Biochemist: The target is a cupin domain-containing protein from Catenibacterium, and the binder is an antibody Fv.

Target sequence: MNYTLEDIKKQSPYPIGELNTAYAKYFVGNSYLYSINNQEVNISNVTFEPGCRNNWHIHHGAGQILLCTAGRGYYQEWGKPAQELNVGDTVYIAPEIKHWHGAAPESYFVHIAESVPNENASNEWLEAVDEEEYLKLK

Starting binder: VH: EVQLVQSGAEVKKPGSSVKVSCKASGGTFSNVYISWVRQAPGQGLEWMGGINPIIDYTNYAQKFQGRVTITADESTSTAYMELSSLRSEDTAVYYCARYDLKRDIIDSWGQGTLVTVSS VL: NFMLTQPHSVSESPGKTVTISCTRSSGSSGRSLVYWYQQRPGSAPTTVIYRSNKRPSGVPDRFSGSIDSSSNSASLTISGLKTEDEADYYCQSDGYRPGHMVFGGGTKLTVL

Structure prediction before any mutation:
């Protein structure tokens, strides 16, 4: 099922926020960030336009939690098949795991992102997801 | 210290099949990807395919698609690679390699299995 | 998938430094991890560099890896060459499909 901007605005309880310019070079397509909380635990609402996905990357030192609230997306770890993400799904991304996530090719996708606090945590951004393989996900 | 022990050398006729085993000891099959890599005499390393045993997720190099079957048995910590319709150019040493998905490293290679295909 | 190209052979004297290149045939602006394996005659490969520039436990610090993403290339550098370093060296990267691997053609290092 493919979700429009109108659909995800009804489904998501949080604003879309601002265009993600800070990390844009590690994404294909447009994503948007709205800061829900920045004290102790960083929590953001993240919106992906259809076809938008981040590059393969690794979280060092700390994991990340995704709460899927609108639309349809995908999460994939290297060495595993892609997992479709729907409203109500929760993903724990363990530290040190090579992975990516984003919207389905023709659907908007929205999730809340919770970062596990660690002052020594970092992200290692890697290659883009292969477009031909991504488009097979539908 | 995970060790991979492979089955012994085999001599095969063209058109037959071979199945090589790779048994892990001193570790588990959780969070691993078992790759199969071959090396013809005097040649380089060639990736054939691999498997995530826990979820039975299998990948094959395009060159071997349709001739190779990779499986695993979690209860015995053993992976298998079967290559069918053997030709003389399939003469090679066949290796298994254990890729630790949480460390992003091949941390163990099997000793290799020589498969000789001759008439 | 893309190809990884290595020089067929390199040679250098003991105590000197050698660099082995690994060039990706089709390049984009992405940053790929590169792995390096050493294979001595008659033996299975062993990992000497993972995640482009990390050494596994037991690998001497005279082995180092680097990446030049602008030229889609990686390098293995071995300083203070010893005769025991004489081996074949292979680079490897993740393929386009998750779980796929691509190996370079290999480089024979001769230490004279």
């Amino acid at each position: 099922m493919n979700y429009t901007l109108e659909d995800i605005k009804k489904q998501s309880p949080y604003p879309i926020g601002e265009l993600n310019t800070a990390y844009a070079k590690y994404f294909v397509g447009n994503s948007y960030l709205y800061s829900i909380n920045n004290q102790e635990v960083n929590i953001s609402n993240v919106t992906f336009e259809p076809g938008c996905r981040n590059n393969w990357h690794i979280h060092h030192g700390a994991g990340q939690i995704l709460l899927c609230t609108a639309g349809r997306g995908y999460y994939q770890e290297w060495g595993k098949p892609a997992q479709e993400l729907n409203v109500g799904d929760t993903v724990y991304i363990a530290p040190e795991i090579k992975h990516w996530h984003g919207a389905a090719p023709e659907s908007y996708f929205v999730h809340i992102a919770e970062s596990v606090p660690n002052e020594n945590a970092s992200n290692e951004w890697l290659e883009a997801v292969d477009e031909e393989e991504y488009l097979k996900l539908k | 210290e995970v060790q991979l022990v492979q089955s012994g050398a085999e001599v095969k006729k063209p058109g037959s099949s071979v199945k090589v085993s790779c048994k892990a000891s001193g570790g588990t099959f959780s969070n691993v990807y078992i790759s199969w890599v071959r090396q013809a005499p005097g040649q380089g390393l060639e990736w054939m395919g691999g498997i995530n045993p826990i979820i039975d997720y299998t990948n094959y190099a395009q060159k071997f698609q349709g001739r190779v079957t990779i499986t695993a048995d979690e209860s015995t910590s053993t992976a298998y690679m079967e290559l069918s319709s053997l030709r003389s150019e399939d003469t090679a040493v066949y290796y298994c390699a254990r890729y630790d998905l949480k460390r992003d490293i091949i941390d163990s290679w099997g000793q290799g299995t020589l498969v000789t295909v001759s008439s | 998938n893309f190809m990884l190209t290595q020089p067929h052979s390199v040679s250098e004297s003991p105590g000197k430094t050698v660099t082995i290149s690994c060039t990706r045939s089709s390049g984009s602006s992405g940053r790929s991890l590169v792995y390096w394996y050493q294979q001595r005659p008659g033996s299975a490969p062993t990992t000497v560099i993972y995640r482009s520039n990390k050494r596994p436990s037991g690998v001497p610090d005279r082995f180092s890896g680097s990446i030049d993403s602008s030229s889609n290339s990686a390098s293995l550098t071995i300083s203070g060459l010893k005769t025991e370093d004489e081996a074949d060296y292979y680079c490897q990267s993740d393929g386009y499909r998750p779980g796929h691997m691509v190996f370079g053609g290999g480089t024979k290092l001769t230490v004279l």

What is the site like?

Structural biologist: It spans strands, loops and a helix, with target Trp78 and Ile58 among many charged residues. Numbering runs sequentially along each chain, with binder residues marked heavy or light. Every structure and outcome here is computed, and none is measured.

Biochemist: How do heavy Tyr33→Val, heavy Asn52→Leu and light Tyr96→Ser affect recognition of the target?

Structural biologist: Predicted recognition suffers greatly against the start. Originally, heavy Tyr33 rests on target Trp78 and Gly79, heavy Asn52 hydrogen-bonds to the Gly79 backbone, and light Tyr96 meets target Asp130. The variant has no reliable pose, so I cannot say which change matters.

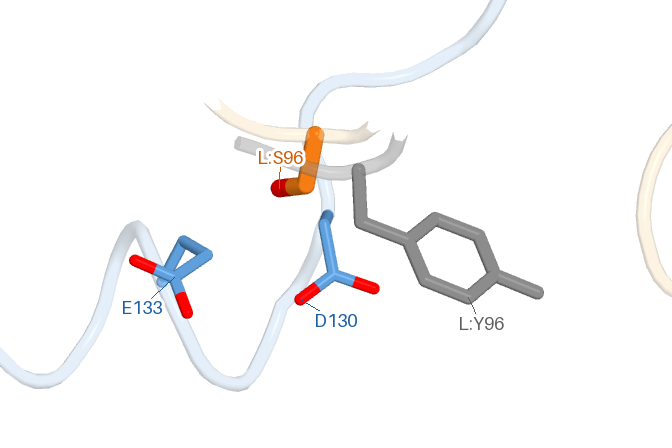
Light Tyr96→Ser is overlaid on the earlier pose, with the old side chain gray, the new one orange, and target Asp130 and Glu133 blue. Each close-up shows one of several predicted models, with close polar atoms joined by dashes; only those that persist from model to model count as bonds in the text.

Biochemist: Do heavy Lys102→Glu, light Ser32→Asp and light Gly99→Ile favour or disfavour binding?

Structural biologist: They strongly disfavour predicted binding, leaving the pose uncertain. The original residues only graze the target. The new acids might be repelled by target Glu96 and Glu127, while isoleucine might crowd target Trp78 and Gly79.

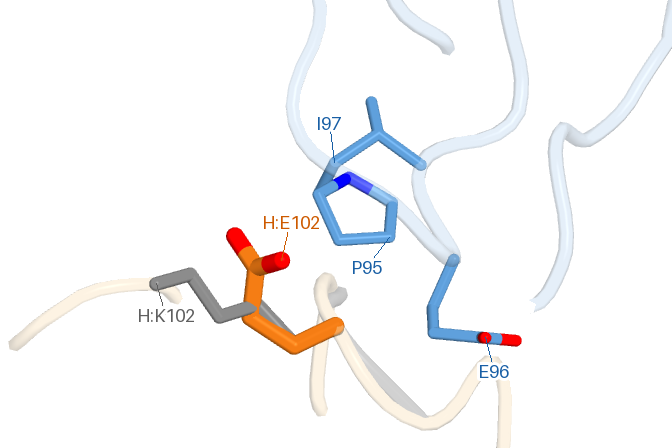
Heavy Lys102→Glu is overlaid on the earlier pose beside target Pro95, Glu96 and Ile97.

Biochemist: If heavy Asn52→Asp, light Arg31→Gly and light Ser32→Thr were the only differences from the start, would binding stay the same?

Structural biologist: No, it is predicted to fall sharply, with no dependable pose. The swaps may disturb the heavy Asn52 hydrogen bond to target Gly79, or the backbone hydrogen bond between light Arg31 and target Glu127, which light Ser32 also brushes.

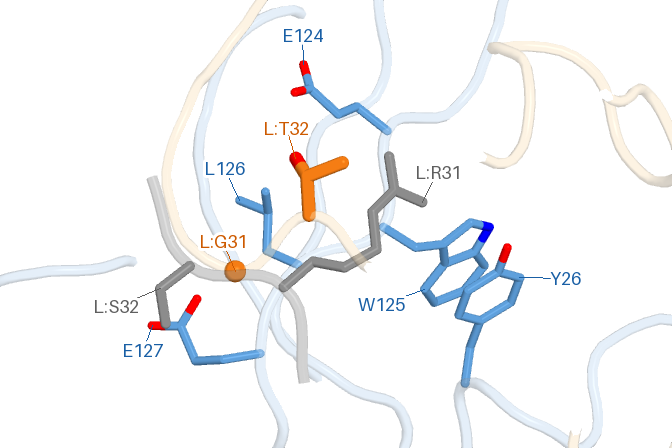
Light Arg31→Gly and Ser32→Thr appear with target Trp125, Leu126 and Glu127.

Biochemist: What do light Arg51→Thr and Gly99→Ile do to recognition?

Structural biologist: Modelled recognition suffers badly, so the start remains the best design so far. Light Arg51 hydrogen-bonds to target His60 and forms a salt bridge with Glu124. Short, neutral threonine probably cannot replace it, but the pose is unresolved and the glycine swap may also contribute.

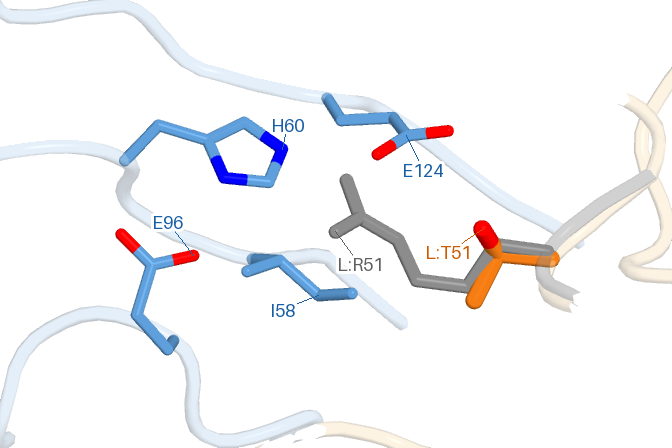
Light Arg51→Thr is overlaid on the earlier pose near target His60, Glu96 and Glu124.

Biochemist: Comment on whether heavy Asp104→Trp favours binding.

Structural biologist: It strongly favours predicted binding, and this becomes the best design so far. Aspartate hardly reaches target Ile58, Glu96 and Lys98. Tryptophan packs against target Ile58, Trp78, Ile97 and Lys98 and hydrogen-bonds to the Glu96 backbone. I infer that this patch prefers a nonpolar side chain that fills it to a small acid.

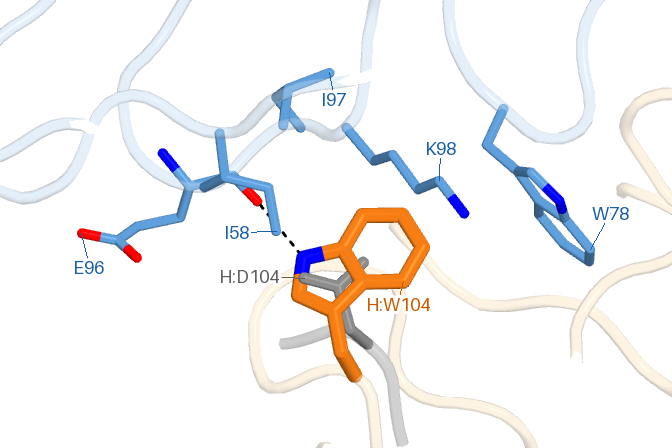
Heavy Asp104→Trp appears among target Ile58, Trp78, Glu96, Ile97 and Lys98.

Biochemist: With light Gly99→Trp as the only difference from that design, would binding stay the same?

Structural biologist: No, it is expected to drop steeply. Glycine lightly touches target Trp78 and Gly79, whereas tryptophan yields no trustworthy pose. This lone swap suggests that space is tight, or that the binder's loop needs glycine's backbone freedom.

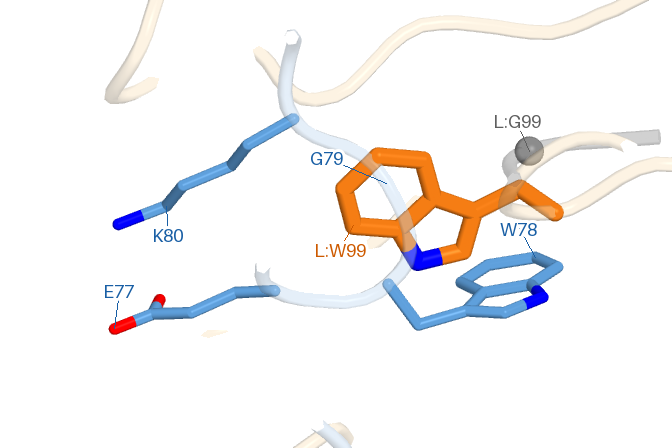
Light Gly99→Trp is overlaid on the earlier pose beside target Trp78 and Gly79.

Biochemist: Help me understand how light Ser32→Pro and Arg51→Glu affect recognition.

Structural biologist: Predicted recognition suffers severely, and no clear pose emerges. Glutamate would put a negative charge where arginine pairs with target Glu124. Proline could also distort the binder's loop beside target Glu127.

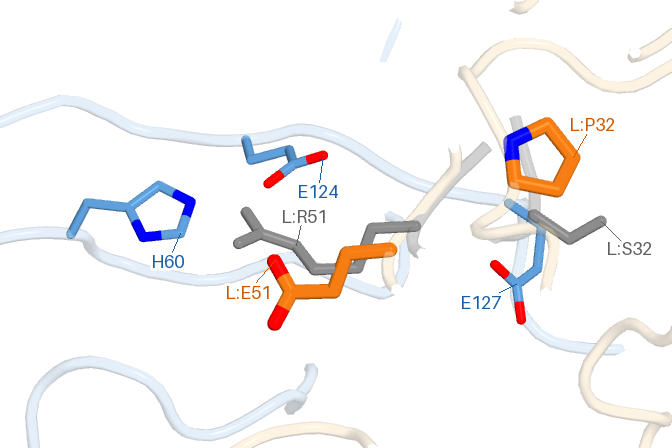
Light Arg51→Glu and Ser32→Pro appear with target His60, Glu124 and Glu127.

Biochemist: Do heavy Asn52→Gln, heavy Tyr99→Leu and light Leu33→Phe favour binding?

Structural biologist: They strongly disfavour it in the predictions. In the best design so far, heavy Asn52 only skims target Gly79 and Lys80, heavy Tyr99 lies against target Trp78, and light Leu33 against target Leu126. The new shapes may fit poorly, though without a settled pose that is conjecture.

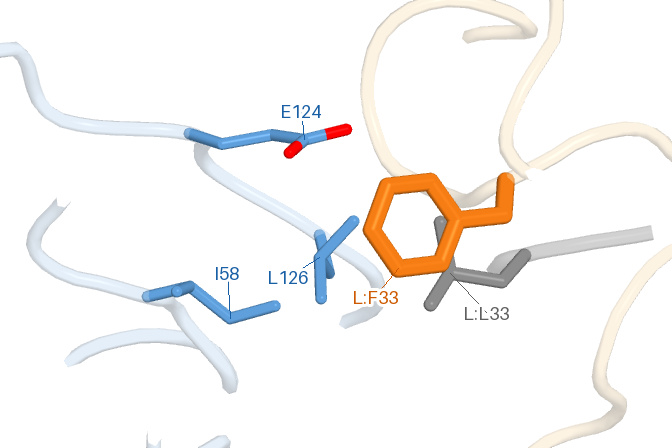
Light Leu33→Phe appears with target Ile58, Glu124 and Leu126.

Biochemist: Would binding be unchanged with heavy Leu101→His, light Arg51→Asn and light Gly99→Trp?

Structural biologist: No, computed binding decreases greatly, and the pose is uncertain. Heavy Leu101's packing against target Trp78 and light Arg51's polar contacts are at risk. However, light Gly99→Trp is damaging alone, so this says little about its companions.

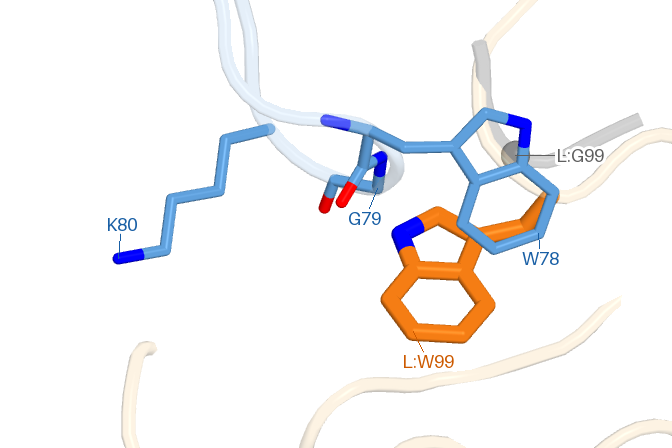
Light Gly99→Trp is overlaid on the earlier pose near target Trp78, Gly79 and Lys80.

Biochemist: How does recognition respond to heavy Tyr99→Phe, light Arg31→Gln and light Asp94→Ser?

Structural biologist: It is predicted to suffer. Phenylalanine and serine preserve the contacts with target Trp78, glutamine stays peripheral, and light Ser29 gains a backbone hydrogen bond to target Ala128. But light Asp94's salt bridge to target Lys98 disappears, which may outweigh removing its charge from beside target Glu127.

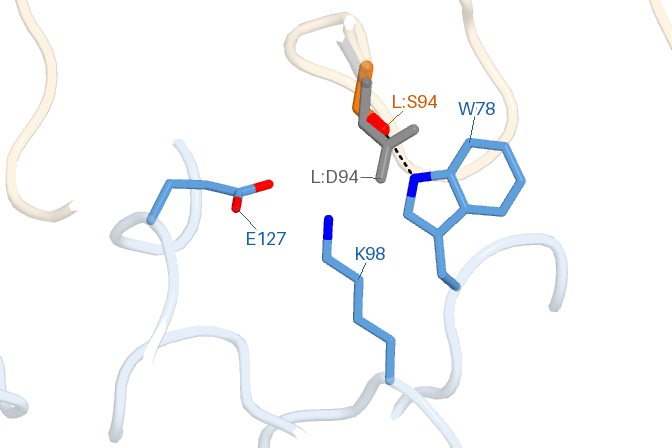
Light Asp94→Ser appears with target Trp78, Lys98 and Glu127.

Biochemist: Do heavy Tyr99→Phe and light Ser29→Arg favour or disfavour binding?

Structural biologist: They do neither appreciably in the predictions, and are not kept. Phenylalanine meets target Trp78 as tyrosine does, suggesting that the hydroxyl is dispensable. Light Ser29 has no steady contact, and arginine merely brushes target Glu127.

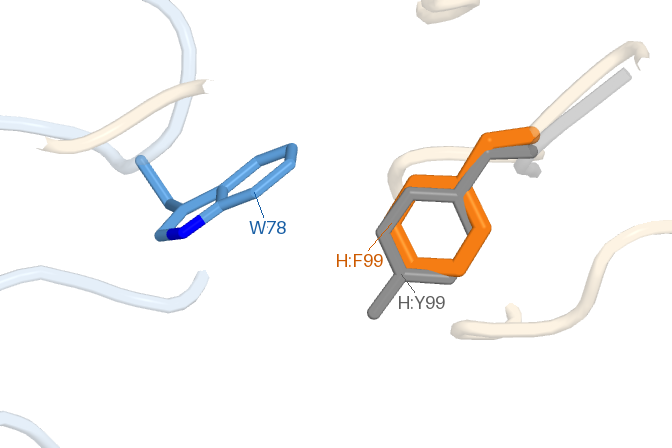
Heavy Tyr99→Phe appears beside target Trp78.

Biochemist: Would binding stay the same with light Ser28→Met, Gly30→Phe and Leu33→Ile?

Structural biologist: No, a large decrease is predicted. Light Ser28 and Leu33 sit against target Ala128 and Leu126 respectively, while light Gly30 makes no lasting contact. The swaps may reshape this loop, but there is no reliable pose to show how.

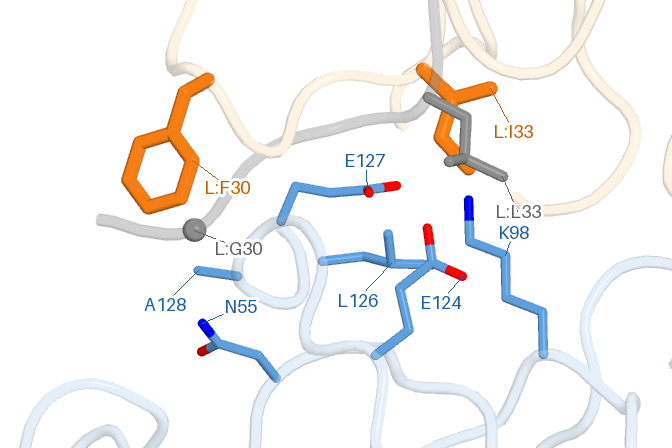
Light Leu33→Ile and Gly30→Phe appear with target Leu126, Glu127 and Ala128.

Biochemist: What is the effect on recognition of light Gly30→Ala, Asp94→Met and Gly99→Gln?

Structural biologist: Modelled recognition suffers greatly, with no convincing pose. Methionine cannot reproduce aspartate's salt bridge to target Lys98, and glutamine adds bulk beside target Trp78. Either could matter, as could losing light Gly30's flexibility.

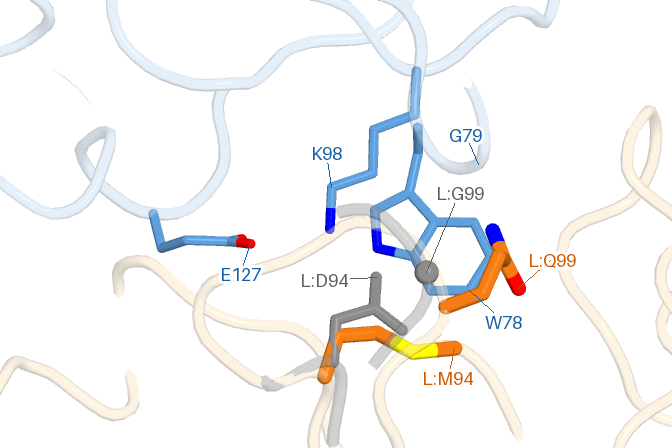
Light Asp94→Met and Gly99→Gln are overlaid on the earlier pose near target Trp78, Gly79 and Lys98.

Biochemist: Comment on whether heavy Lys102→Arg and light Tyr96→Arg favour binding.

Structural biologist: They favour predicted binding, and both join the best design so far. Heavy Arg102 rests on target Ile97 as lysine does. Light Arg96 keeps tyrosine's packing against target Asp130 and adds a salt bridge to it. That pairing is a plausible reason, though neither swap is isolated.

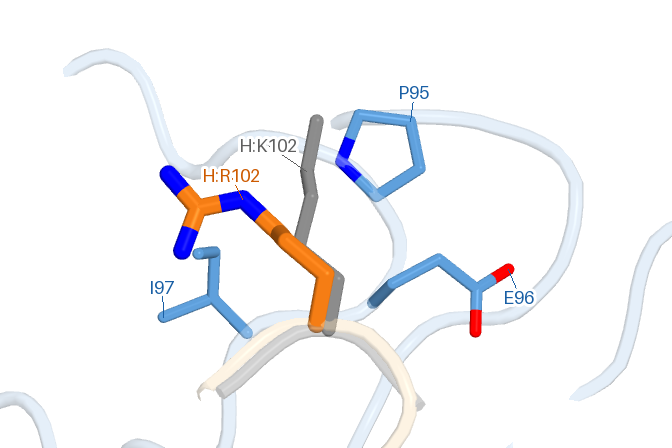
Heavy Lys102→Arg appears with target Pro95, Glu96 and Ile97.

Biochemist: If heavy Arg102→Val, light Ser28→Arg and light Gly99→Met were the only further changes, would binding stay the same?

Structural biologist: No, it is expected to fall sharply. Light Arg28 gains a salt bridge to target Glu127, and methionine presses on target Trp78 and Gly79. However, valine loses target Ile97, and heavy Tyr33, Tyr99 and Leu101 all lose their packing against target Trp78. Methionine may be displacing them, so a new contact can come at a cost.

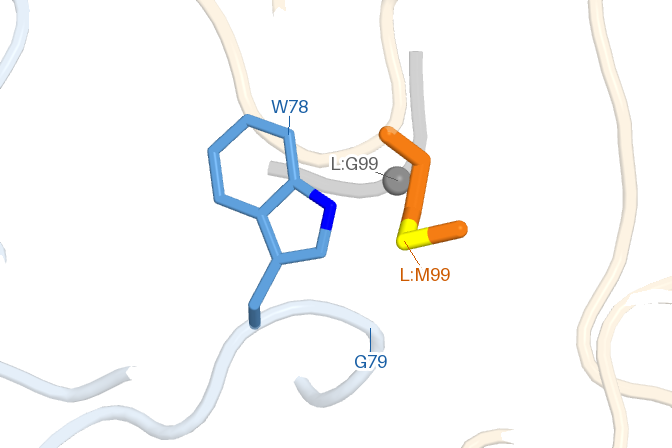
Light Gly99→Met appears beside target Trp78 and Gly79.

Biochemist: How do heavy Tyr33→Trp, heavy Tyr99→Val and light Arg96→Met affect recognition?

Structural biologist: Predicted recognition suffers. Tryptophan maintains the packing against target Trp78 and Gly79, but valine no longer reaches Trp78. Methionine touches target Asp130 without a salt bridge. Either loss could contribute.

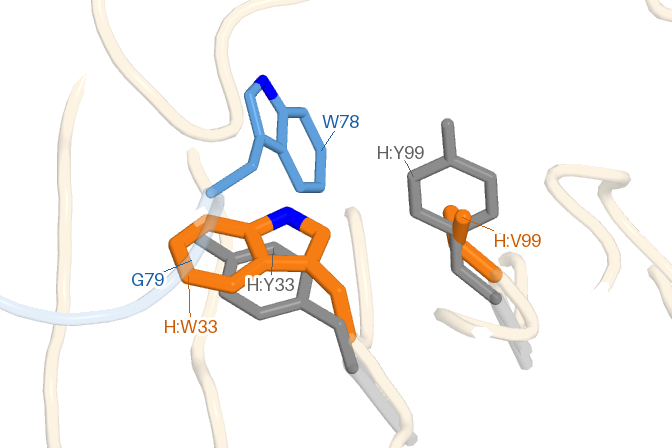
Heavy Tyr33→Trp and Tyr99→Val appear with target Trp78 and Gly79.

Biochemist: Do heavy Tyr33→Val, Ile55→Glu and Trp104→Leu favour or disfavour binding?

Structural biologist: They favour predicted binding and are kept. Glutamate extends isoleucine's contact with target Lys80 to Pro81, and its charge may suit that lysine. Leucine still covers target Ile58 and Lys98, though it gives up tryptophan's other contacts, and light Arg51 gains a salt bridge to target Glu96. Meanwhile, valine only grazes target Gly79, and target Trp78 loses its packing with heavy Tyr33 and Tyr99 and its hydrogen bond with light Asp94. The contacts do not fully explain the gain, and no single swap can take the credit.

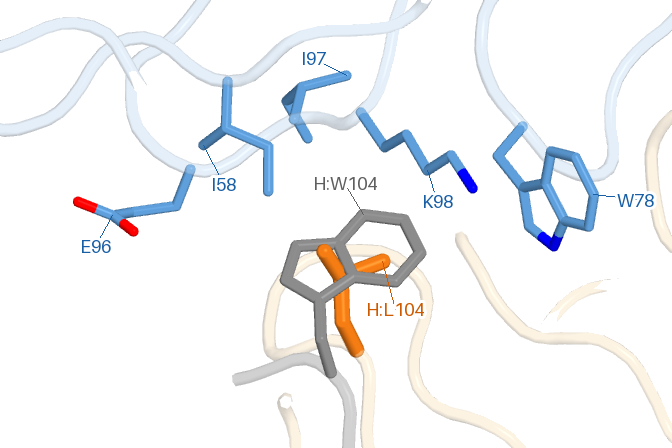
Heavy Trp104→Leu appears among target Ile58, Trp78, Glu96, Ile97 and Lys98.

Biochemist: Which design is best overall?

Structural biologist: That one, which has a confidently modelled interface and is predicted to bind far better than the start. It carries heavy Tyr33→Val, Ile55→Glu, Lys102→Arg and Asp104→Leu, plus light Tyr96→Arg.

Final binder: VH: EVQLVQSGAEVKKPGSSVKVSCKASGGTFSNVVISWVRQAPGQGLEWMGGINPIEDYTNYAQKFQGRVTITADESTSTAYMELSSLRSEDTAVYYCARYDLRRLIIDSWGQGTLVTVSS VL: NFMLTQPHSVSESPGKTVTISCTRSSGSSGRSLVYWYQQRPGSAPTTVIYRSNKRPSGVPDRFSGSIDSSSNSASLTISGLKTEDEADYYCQSDGRRPGHMVFGGGTKLTVL

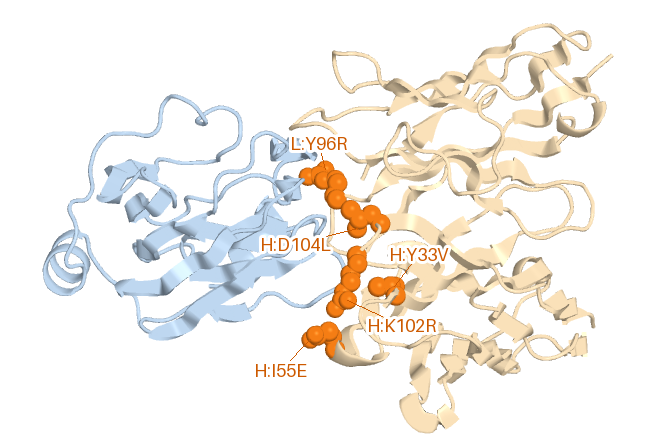
The final complex shows the target in pale blue and the binder in pale orange, with side chains that differ from the start as orange spheres.

Biochemist: So what does this target want from a binder?

Structural biologist: The predictions favour nonpolar packing surrounded by matched charges. The clearest case is a hydrophobic residue at heavy 104, tryptophan or leucine, against target Ile58 and Lys98. Heavy Leu101 covers target Trp78, heavy Asn52, Glu55 and Tyr57 hold the target loop from Gly79 to Pro81, light Leu33 meets target Leu126, and light Pro98 meets target Trp56 and Gln76.

For charge, the favoured design pairs light Arg51 with target Glu96 and Glu124, light Arg96 with target Asp130, light Arg97 with target Glu133, and light Asp94 with target Lys98. Heavy 33 need not be aromatic, at least alongside the swaps that accompany valine there.

The predictions argue against an aspartate at heavy 104 and against bulk in place of light Gly99. They also disfavour designs that give up the salt bridges at light 51, 94 or 96, although that evidence comes only from combined swaps.